# Nanobody swaps against a PilZ domain-containing protein

The starting design was a 117-residue nanobody (VHH) that sat against strands and a neighbouring loop of a PilZ domain-containing protein from Nitrospirota. Structures and outcomes here all come from computation, with no affinity ever measured.

Target sequence: MNLVPKRECSLVTSSEKRAFKRINANIDARFFYGNIFYSGTVLNISEKGMFINTKRFLPSDSMFVIIIREGNALLKVIAKVRRYSVDSGSFYGMGVELLSPSADYVKFINRLKIGV

Starting nanobody: QVQLVESGGGLVQAGGSLRLSCAASGISISNSDMAWYRQDPGKQRALVARIFTDGDTDYDDSVKGRFTISRDNAKNTVHLQMNSLKPEDTAVYYCNAESLSEFKEYWGQGTQVTVSS

Structure prediction before any mutation:
């Protein structure tokens, strides 16, 4: 029946195809908005989203560029702010949706899933 | 070639003031978070104060209310105003630039601050 093998989303129906597991992370990130660079730390990440710990919150629904480094390369992804902060402890951050992430970004996520 | 050059250190009595300056060349500091660190002999460098690209600041608790970090992007300089100095503030102070666009960190050579009682 399936002409293509099922992808790694074992808990989703066909209508929820591409639901993506979040991976815990500690990735240094930079983001660019309003001609200013900011920094933050990606605490979890997937093909479609990130949570970024940062003191610099952007307005809700803002679109901006996130930059992360893999080796000597920079990966740039367009993102939109969807939510703010974790209530517990000193965590401050933004949950963002990634817009049309590149093939290179998706390859990076796949490498993280392998854990090497 | 990126260079950070500190100045303004020296000997001062407790309760006195010093103003440290950091002149940057080879980069524009407008894209960098700038900071002052201190180093005691045999220890790792410790953050004293940071000023972010948007002008917000962060201070070690021991210097809050006494030290003020500032930046002048047009002159490509960063300053640390050090008031109400204590003997415990004695250390080598280093200017640090974290270029956000490059993912690179730069350091100055340091300037000695000595506070006598």
């Amino acid at each position: 029946m399936n002409l293509v093998p099922k992808r790694e989303c074992s808990l989703v129906t066909s209508s929820e195809k591409r639901a993506f597991k979040r991976i815990n992370a500690n990735i240094d990130a930079r983001f660019f908005y309003g001609n200013i660079f900011y920094s933050g730390t990606v605490l979890n990440i997937s093909e479609k989203g990130m949570f970024i710990n940062t003191k610099r919150f952007l307005p809700s629904d803002s679109m901006f560029v996130i930059i992360i480094r893999e080796g000597n390369a920079l990966l740039k992804v367009i993102a939109k702010v969807r939510r703010y902060s974790v209530d517990s402890g000193s965590f401050y951050g933004m949950g963002v949706e990634l817009l049309s992430p590149s093939a290179d970004y998706v390859k990076f996520i796949n490498r993280l899933k392998i854990g090497v | 070639q990126v260079q950070l050059v500190e100045s303004g250190g020296g000997l001062v009595q407790a309760g006195g003031s010093l103003r440290l300056s950091c002149a940057a060349s080879g980069i524009s500091i407008s894209n960098s978070d700038m900071a002052w660190y201190r180093q005691d002999p045999g220890k790792q460098r410790a953050l004293v104060a940071r000023i972010f690209t948007d002008g917000d600041t962060d201070y070690d608790d021991s210097v809050k209310g006494r030290f003020t970090i500032s930046r002048d992007n047009a002159k490509n300089t960063v300053h640390l105003q050090m008031n109400s100095l204590k003997p415990e503030d004695t250390a080598v102070y280093y200017c640090n630039a974290e270029s956000l666009s490059e993912f690179k960190e730069y350091w100055g050579q340091g300037t000695q601050v000595t506070v006598s009682s």

Numbering runs sequentially along each chain, without an antibody scheme. CDR3 lay across the target's strands, from R30 and F37 to I67–R69 and L74. CDR2 met the target's I36–Y38 stretch and loop residue R56, while CDR1 touched F37. Swaps always refer to nanobody residues and were made on the current lead, the best design up to then.

## Round 1: E98→D

E98 in CDR3 formed a salt bridge with target R30 but also lay near the like charge of target D28. With E98→D, predicted binding came out stronger than for the starting design, and the variant became the current lead. D98 kept the bridge without the close approach to D28, so the shorter side chain probably relieved some repulsion.

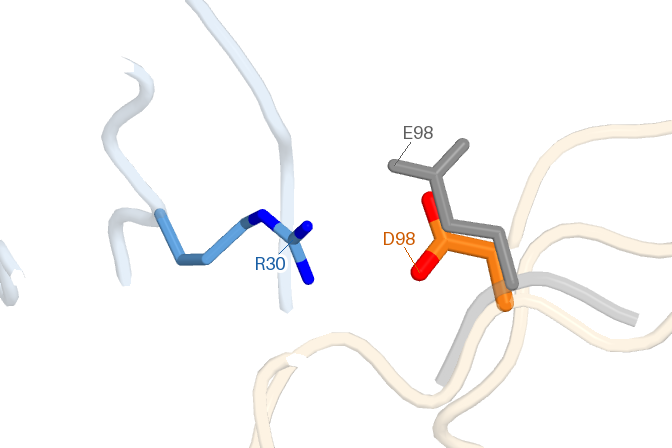
E98→D beside target R30, with the old side chain in gray, the new one in orange and the target in blue. These views use one predicted model apiece and draw its polar contacts as dashes; the description keeps to bonds found in a majority of the models.

## Round 2: T53→G

T53 in CDR2 hydrogen-bonded to the backbone of target F37. T53→G yielded a binder predicted to grip far less firmly than the current lead. No reliable pose emerged. Glycine has no hydroxyl to offer and makes the loop more flexible, either of which could have loosened this anchor.

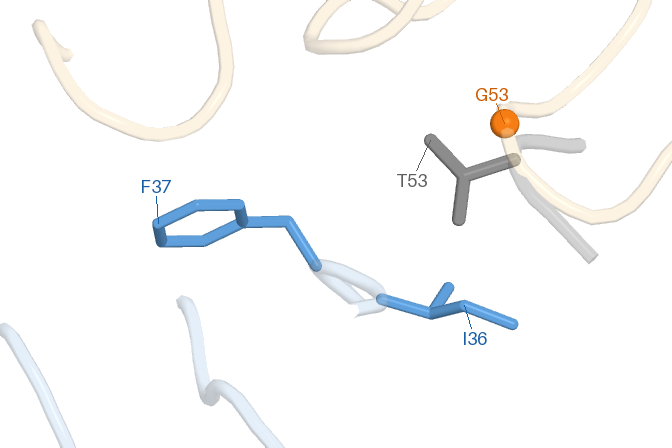
T53→G with target I36 and F37.

## Round 3: F103→R

F103 in CDR3 rested against target D28, A29, R30, I67, I68, R69 and L74, with a backbone hydrogen bond to R69. For predicted binding, F103→R was severely detrimental. The variant could not be placed with confidence. A flexible, charged side chain probably suited this partly hydrophobic patch poorly, especially between the target's own arginines.

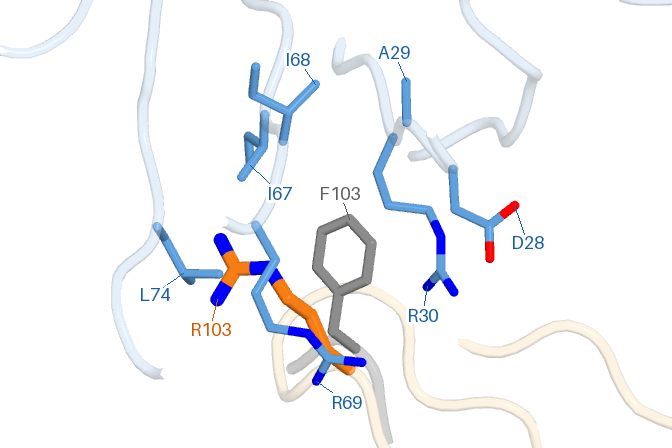
F103→R laid onto the earlier design's pose, among target D28, A29, R30, I67, I68, R69 and L74.

## Round 4: D98→Q

D98 held the salt bridge to target R30. The swap to glutamine greatly weakened the modelled interaction, leaving no dependable pose. Glutamine can form hydrogen bonds but is neutral, which suggests that the negative charge mattered here.

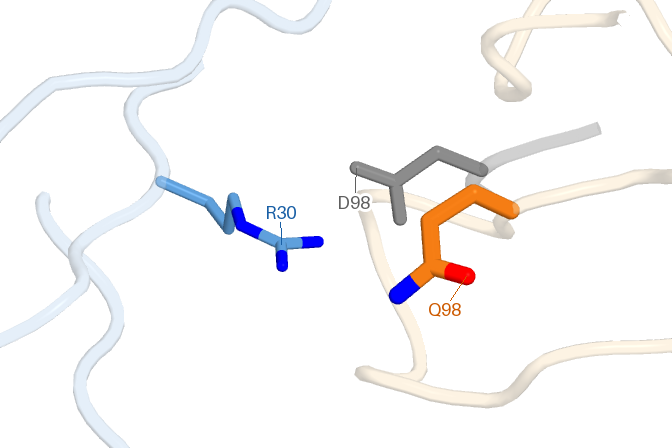
D98→Q next to target R30.

## Round 5: L100→F

L100 in CDR3 lay against target R30, F37 and Y38, and its backbone hydrogen-bonded to R30. When phenylalanine was introduced, expected binding fell sharply. The position of the nanobody became uncertain. Both residues are hydrophobic, so the likelier problem was shape: a larger, rigid ring may not fit where leucine did.

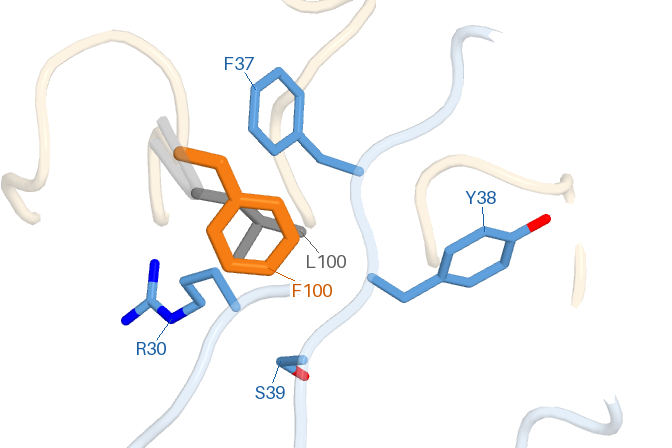
L100→F overlaid on the earlier design's pose, with target R30, F37, Y38 and S39.

## Round 6: N31→V

N31 in CDR1 leaned on target F37. With N31→V, computed binding came out weaker than for the current lead. Valine still touched F37, but the backbone hydrogen bond from nanobody S99 to target R30 disappeared. A branched, nonpolar residue may have nudged the neighbouring loops, though that link is uncertain.

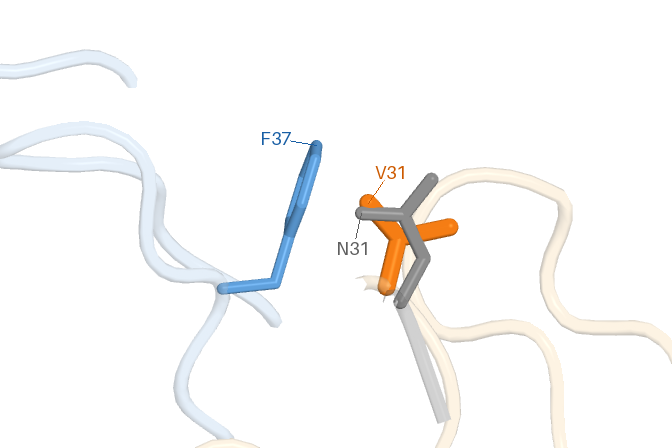
N31→V beside target F37.

## Round 7: T53→M

The current lead still had T53 bonded to the backbone of target F37. T53→M gave a binder with a much weaker predicted hold, and no trustworthy pose. Methionine is longer and lacks the hydroxyl. Together with the glycine result, this suggested a need for threonine's compact, polar shape.

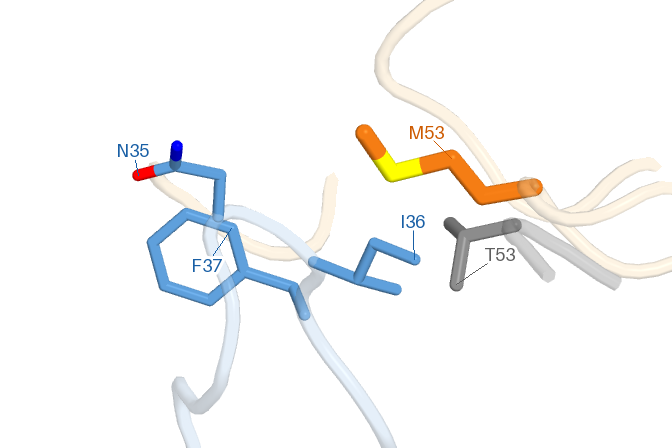
T53→M near target N35, I36 and F37.

## Round 8: D54→G

D54 in CDR2 contacted target Y38 and R56, forming a salt bridge with the latter. As far as predicted binding went, D54→G was beneficial, and the variant took over as the current lead.

G54 only grazed Y38. Nanobody F52 and D56 gained contact with target K55, and L100 with target S39, while the D56–R56 salt bridge and the S99–R30 hydrogen bond were lost. Glycine's small size and backbone freedom may have let CDR2 settle differently, outweighing the lost charge pairs.

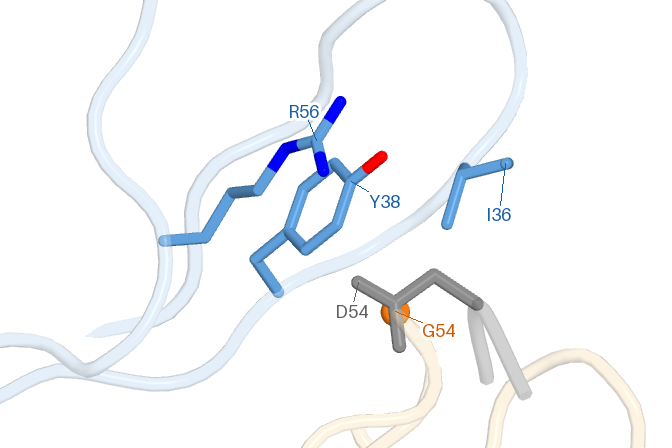
D54→G with target I36, Y38 and R56.

## Round 9: D58→R

In the current lead, D58 in CDR2 formed a salt bridge with target K55. Replacing it with arginine weakened the predicted interaction. R58 made no consistent contact with the target. The likely cost was the lost bridge, perhaps compounded by a positive charge facing an already basic loop.

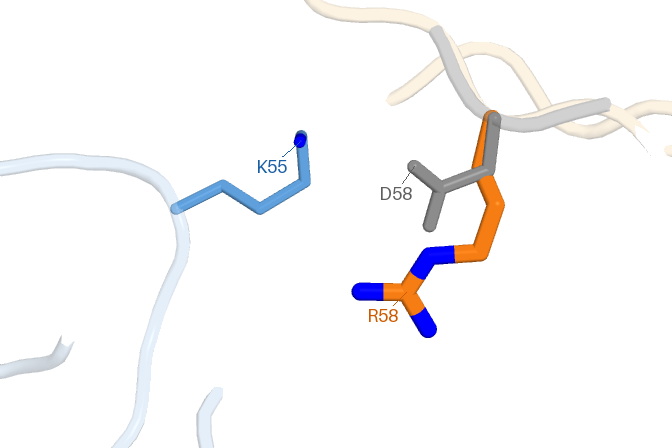
D58→R near target K55.

## Round 10: D98→E

D98, still paired with target R30, was changed back to the original glutamate. With that swap introduced, modelled binding weakened. E98 kept the salt bridge but again approached target D28, and nanobody F103 lost touch with target D28 and A29. This mirrored round 1 and suggested that length mattered as well as charge.

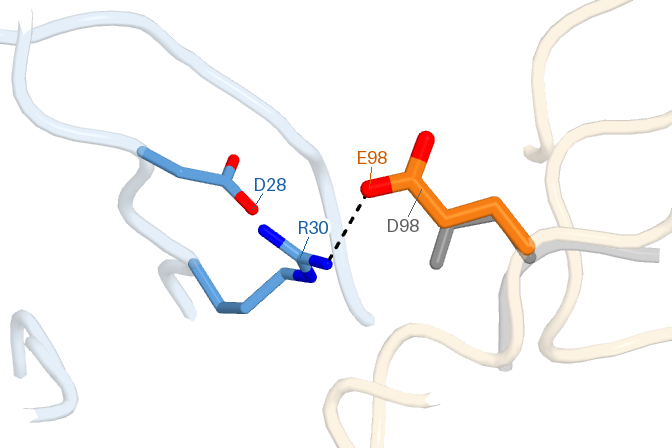
D98→E with target D28 and R30.

## Round 11: F103→E

F103 still covered the target patch formed by D28–R30, I67–R69 and L74. With F103→E, predicted binding came out far weaker than for the current lead, and no convincing pose was found. Since both charges had now fared badly, the patch probably needed a broad nonpolar face more than a partner for its arginines.

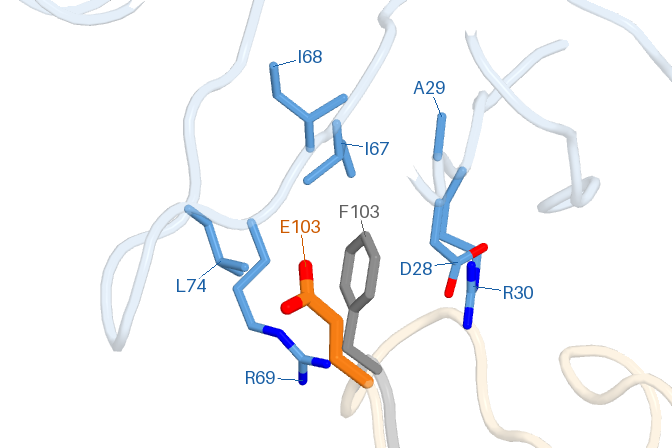
F103→E laid onto the earlier design's pose, among target D28, A29, R30, I67, I68, R69 and L74.

## Round 12: F103→W

This round put tryptophan in place of F103, on the same patch and at the position whose backbone bonded to target R69. The resulting binder was predicted to grip about as firmly as the current lead, which stayed in place. W103 touched the same target residues but lacked that hydrogen bond. An aromatic face seemed sufficient, with no net gain from the larger ring.

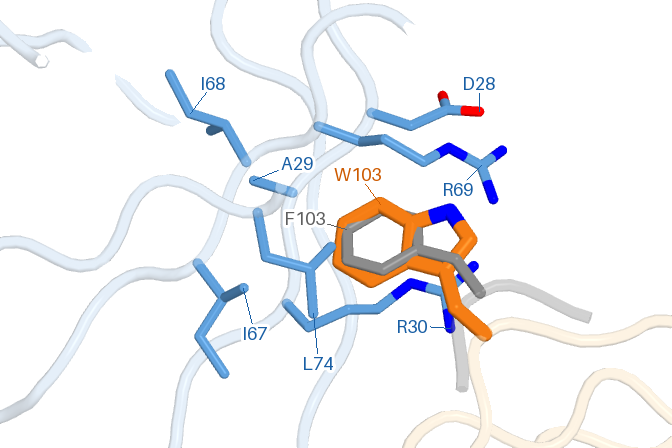
F103→W among target D28, A29, R30, I67, I68, R69 and L74.

## Round 13: S101→P

S101 in CDR3 sat against target F37. For computed binding, S101→P was beneficial, and it was carried forward in the current lead. P101 also lay on F37, so no new partner explained the gain. Proline may have stiffened the loop in its bound shape or given the aromatic ring a better nonpolar surface.

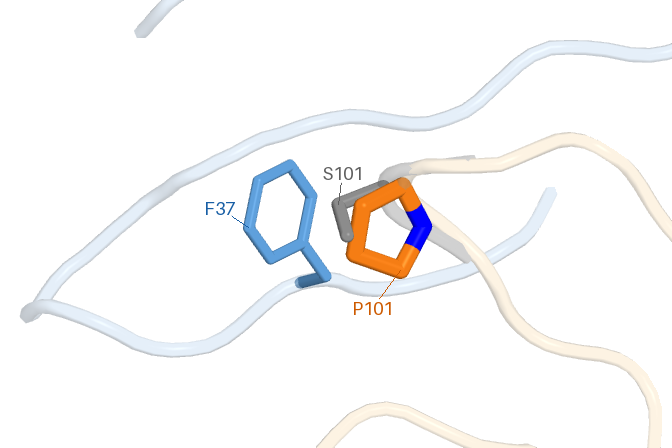
S101→P beside target F37.

## Round 14: T53→D

T53, with its hydrogen bond to the backbone of target F37, was next exchanged for aspartate. This greatly weakened the predicted interaction.

D53 retained a bond to that backbone, touched target I36 and made a backbone hydrogen bond to target R56. However, nanobody F52 shifted from target K55 to R56, nanobody D56 left K55, and nanobody D33 lost its hydrogen bond to target S39. A hydrogen bond alone was apparently not enough, and threonine's shape and neutrality may have kept CDR2 seated.

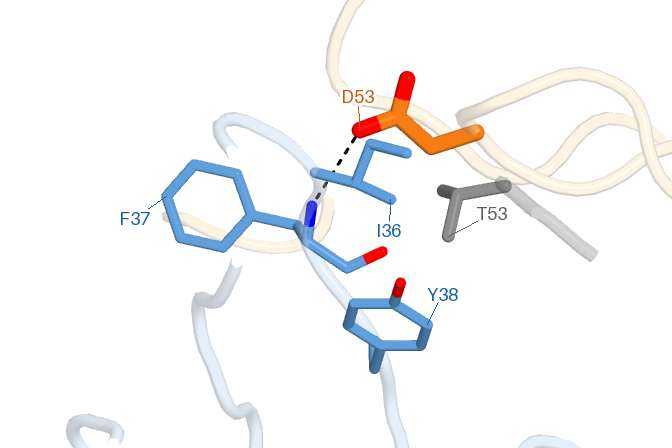
T53→D with target I36, F37 and Y38.

## Round 15: D98→Y

D98 remained salt-bridged to target R30. When tyrosine was introduced there, expected binding dropped steeply. Y98 lay against R30 and hydrogen-bonded to it, but nanobody L100 lost contact with target S39, and F103 with target I68. As with glutamine, a neutral residue seemed a poor substitute for the charge, and the ring may also have displaced CDR3.

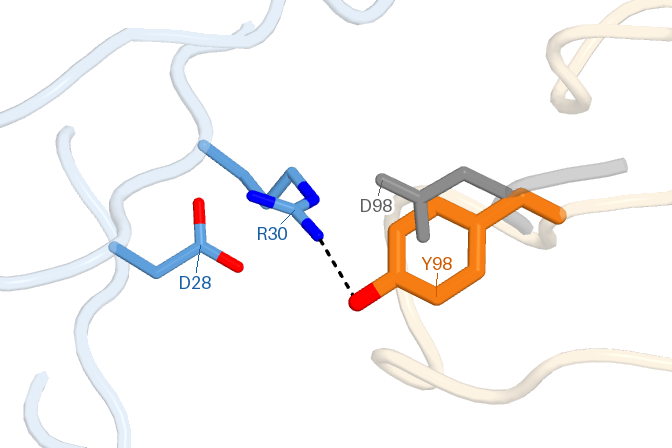
D98→Y near target D28 and R30.

## Round 16: N31→D

By now N31 only brushed target F37. With N31→D, predicted binding came out about equal to the current lead, so the swap was not kept. D31 touched F37 just as lightly. This peripheral position appeared to tolerate a polar residue of similar shape.

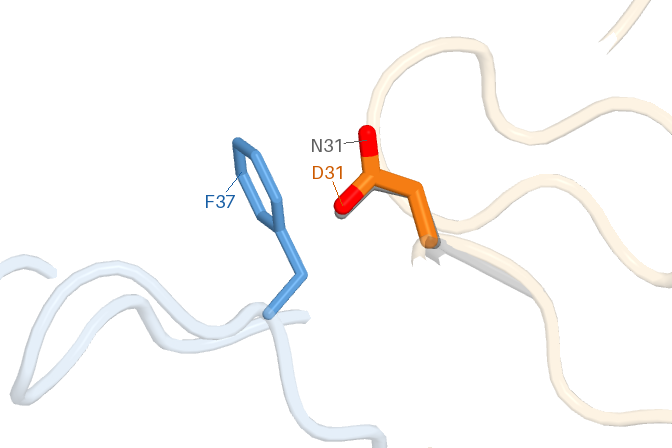
N31→D beside target F37.

## The best design and what the target wants

The best design combined E98→D + D54→G + S101→P. Its predicted binding was far better than that of the start, and its interface was modelled with confidence.

Final nanobody: QVQLVESGGGLVQAGGSLRLSCAASGISISNSDMAWYRQDPGKQRALVARIFTGGDTDYDDSVKGRFTISRDNAKNTVHLQMNSLKPEDTAVYYCNADSLPEFKEYWGQGTQVTVSS

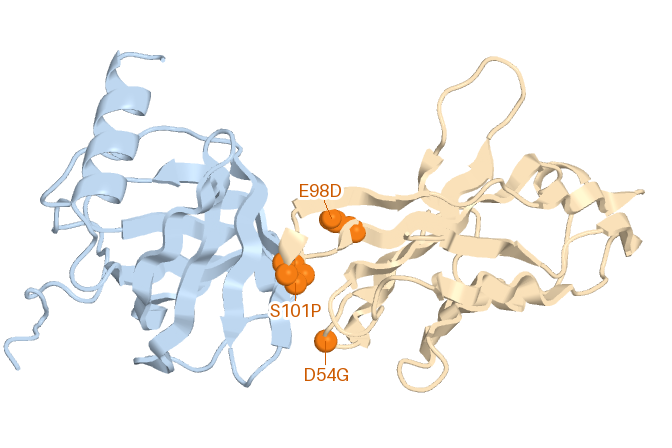
The whole final complex, with the target in pale blue, the nanobody in pale orange and side chains that differ from the start as orange spheres.

In CDR3, the predictions favored a short acid at 98, reaching target R30 while staying clear of D28. They preferred leucine to phenylalanine at 100, proline at 101 against target F37, and an aromatic ring at 103 on the patch around target I67 and L74.

In CDR2, they favored threonine at 53 for the target's F37 backbone, glycine at 54, and aspartate at 58 for target K55. In the final model, the G54 backbone hydrogen-bonded to target R56, nanobody D56 again bridged to R56, and D33 in CDR1 bonded to target S39.

The predictions argued against charge at 103, longer or neutral residues at 98, arginine at 58, valine at 31 and every replacement tried at 53.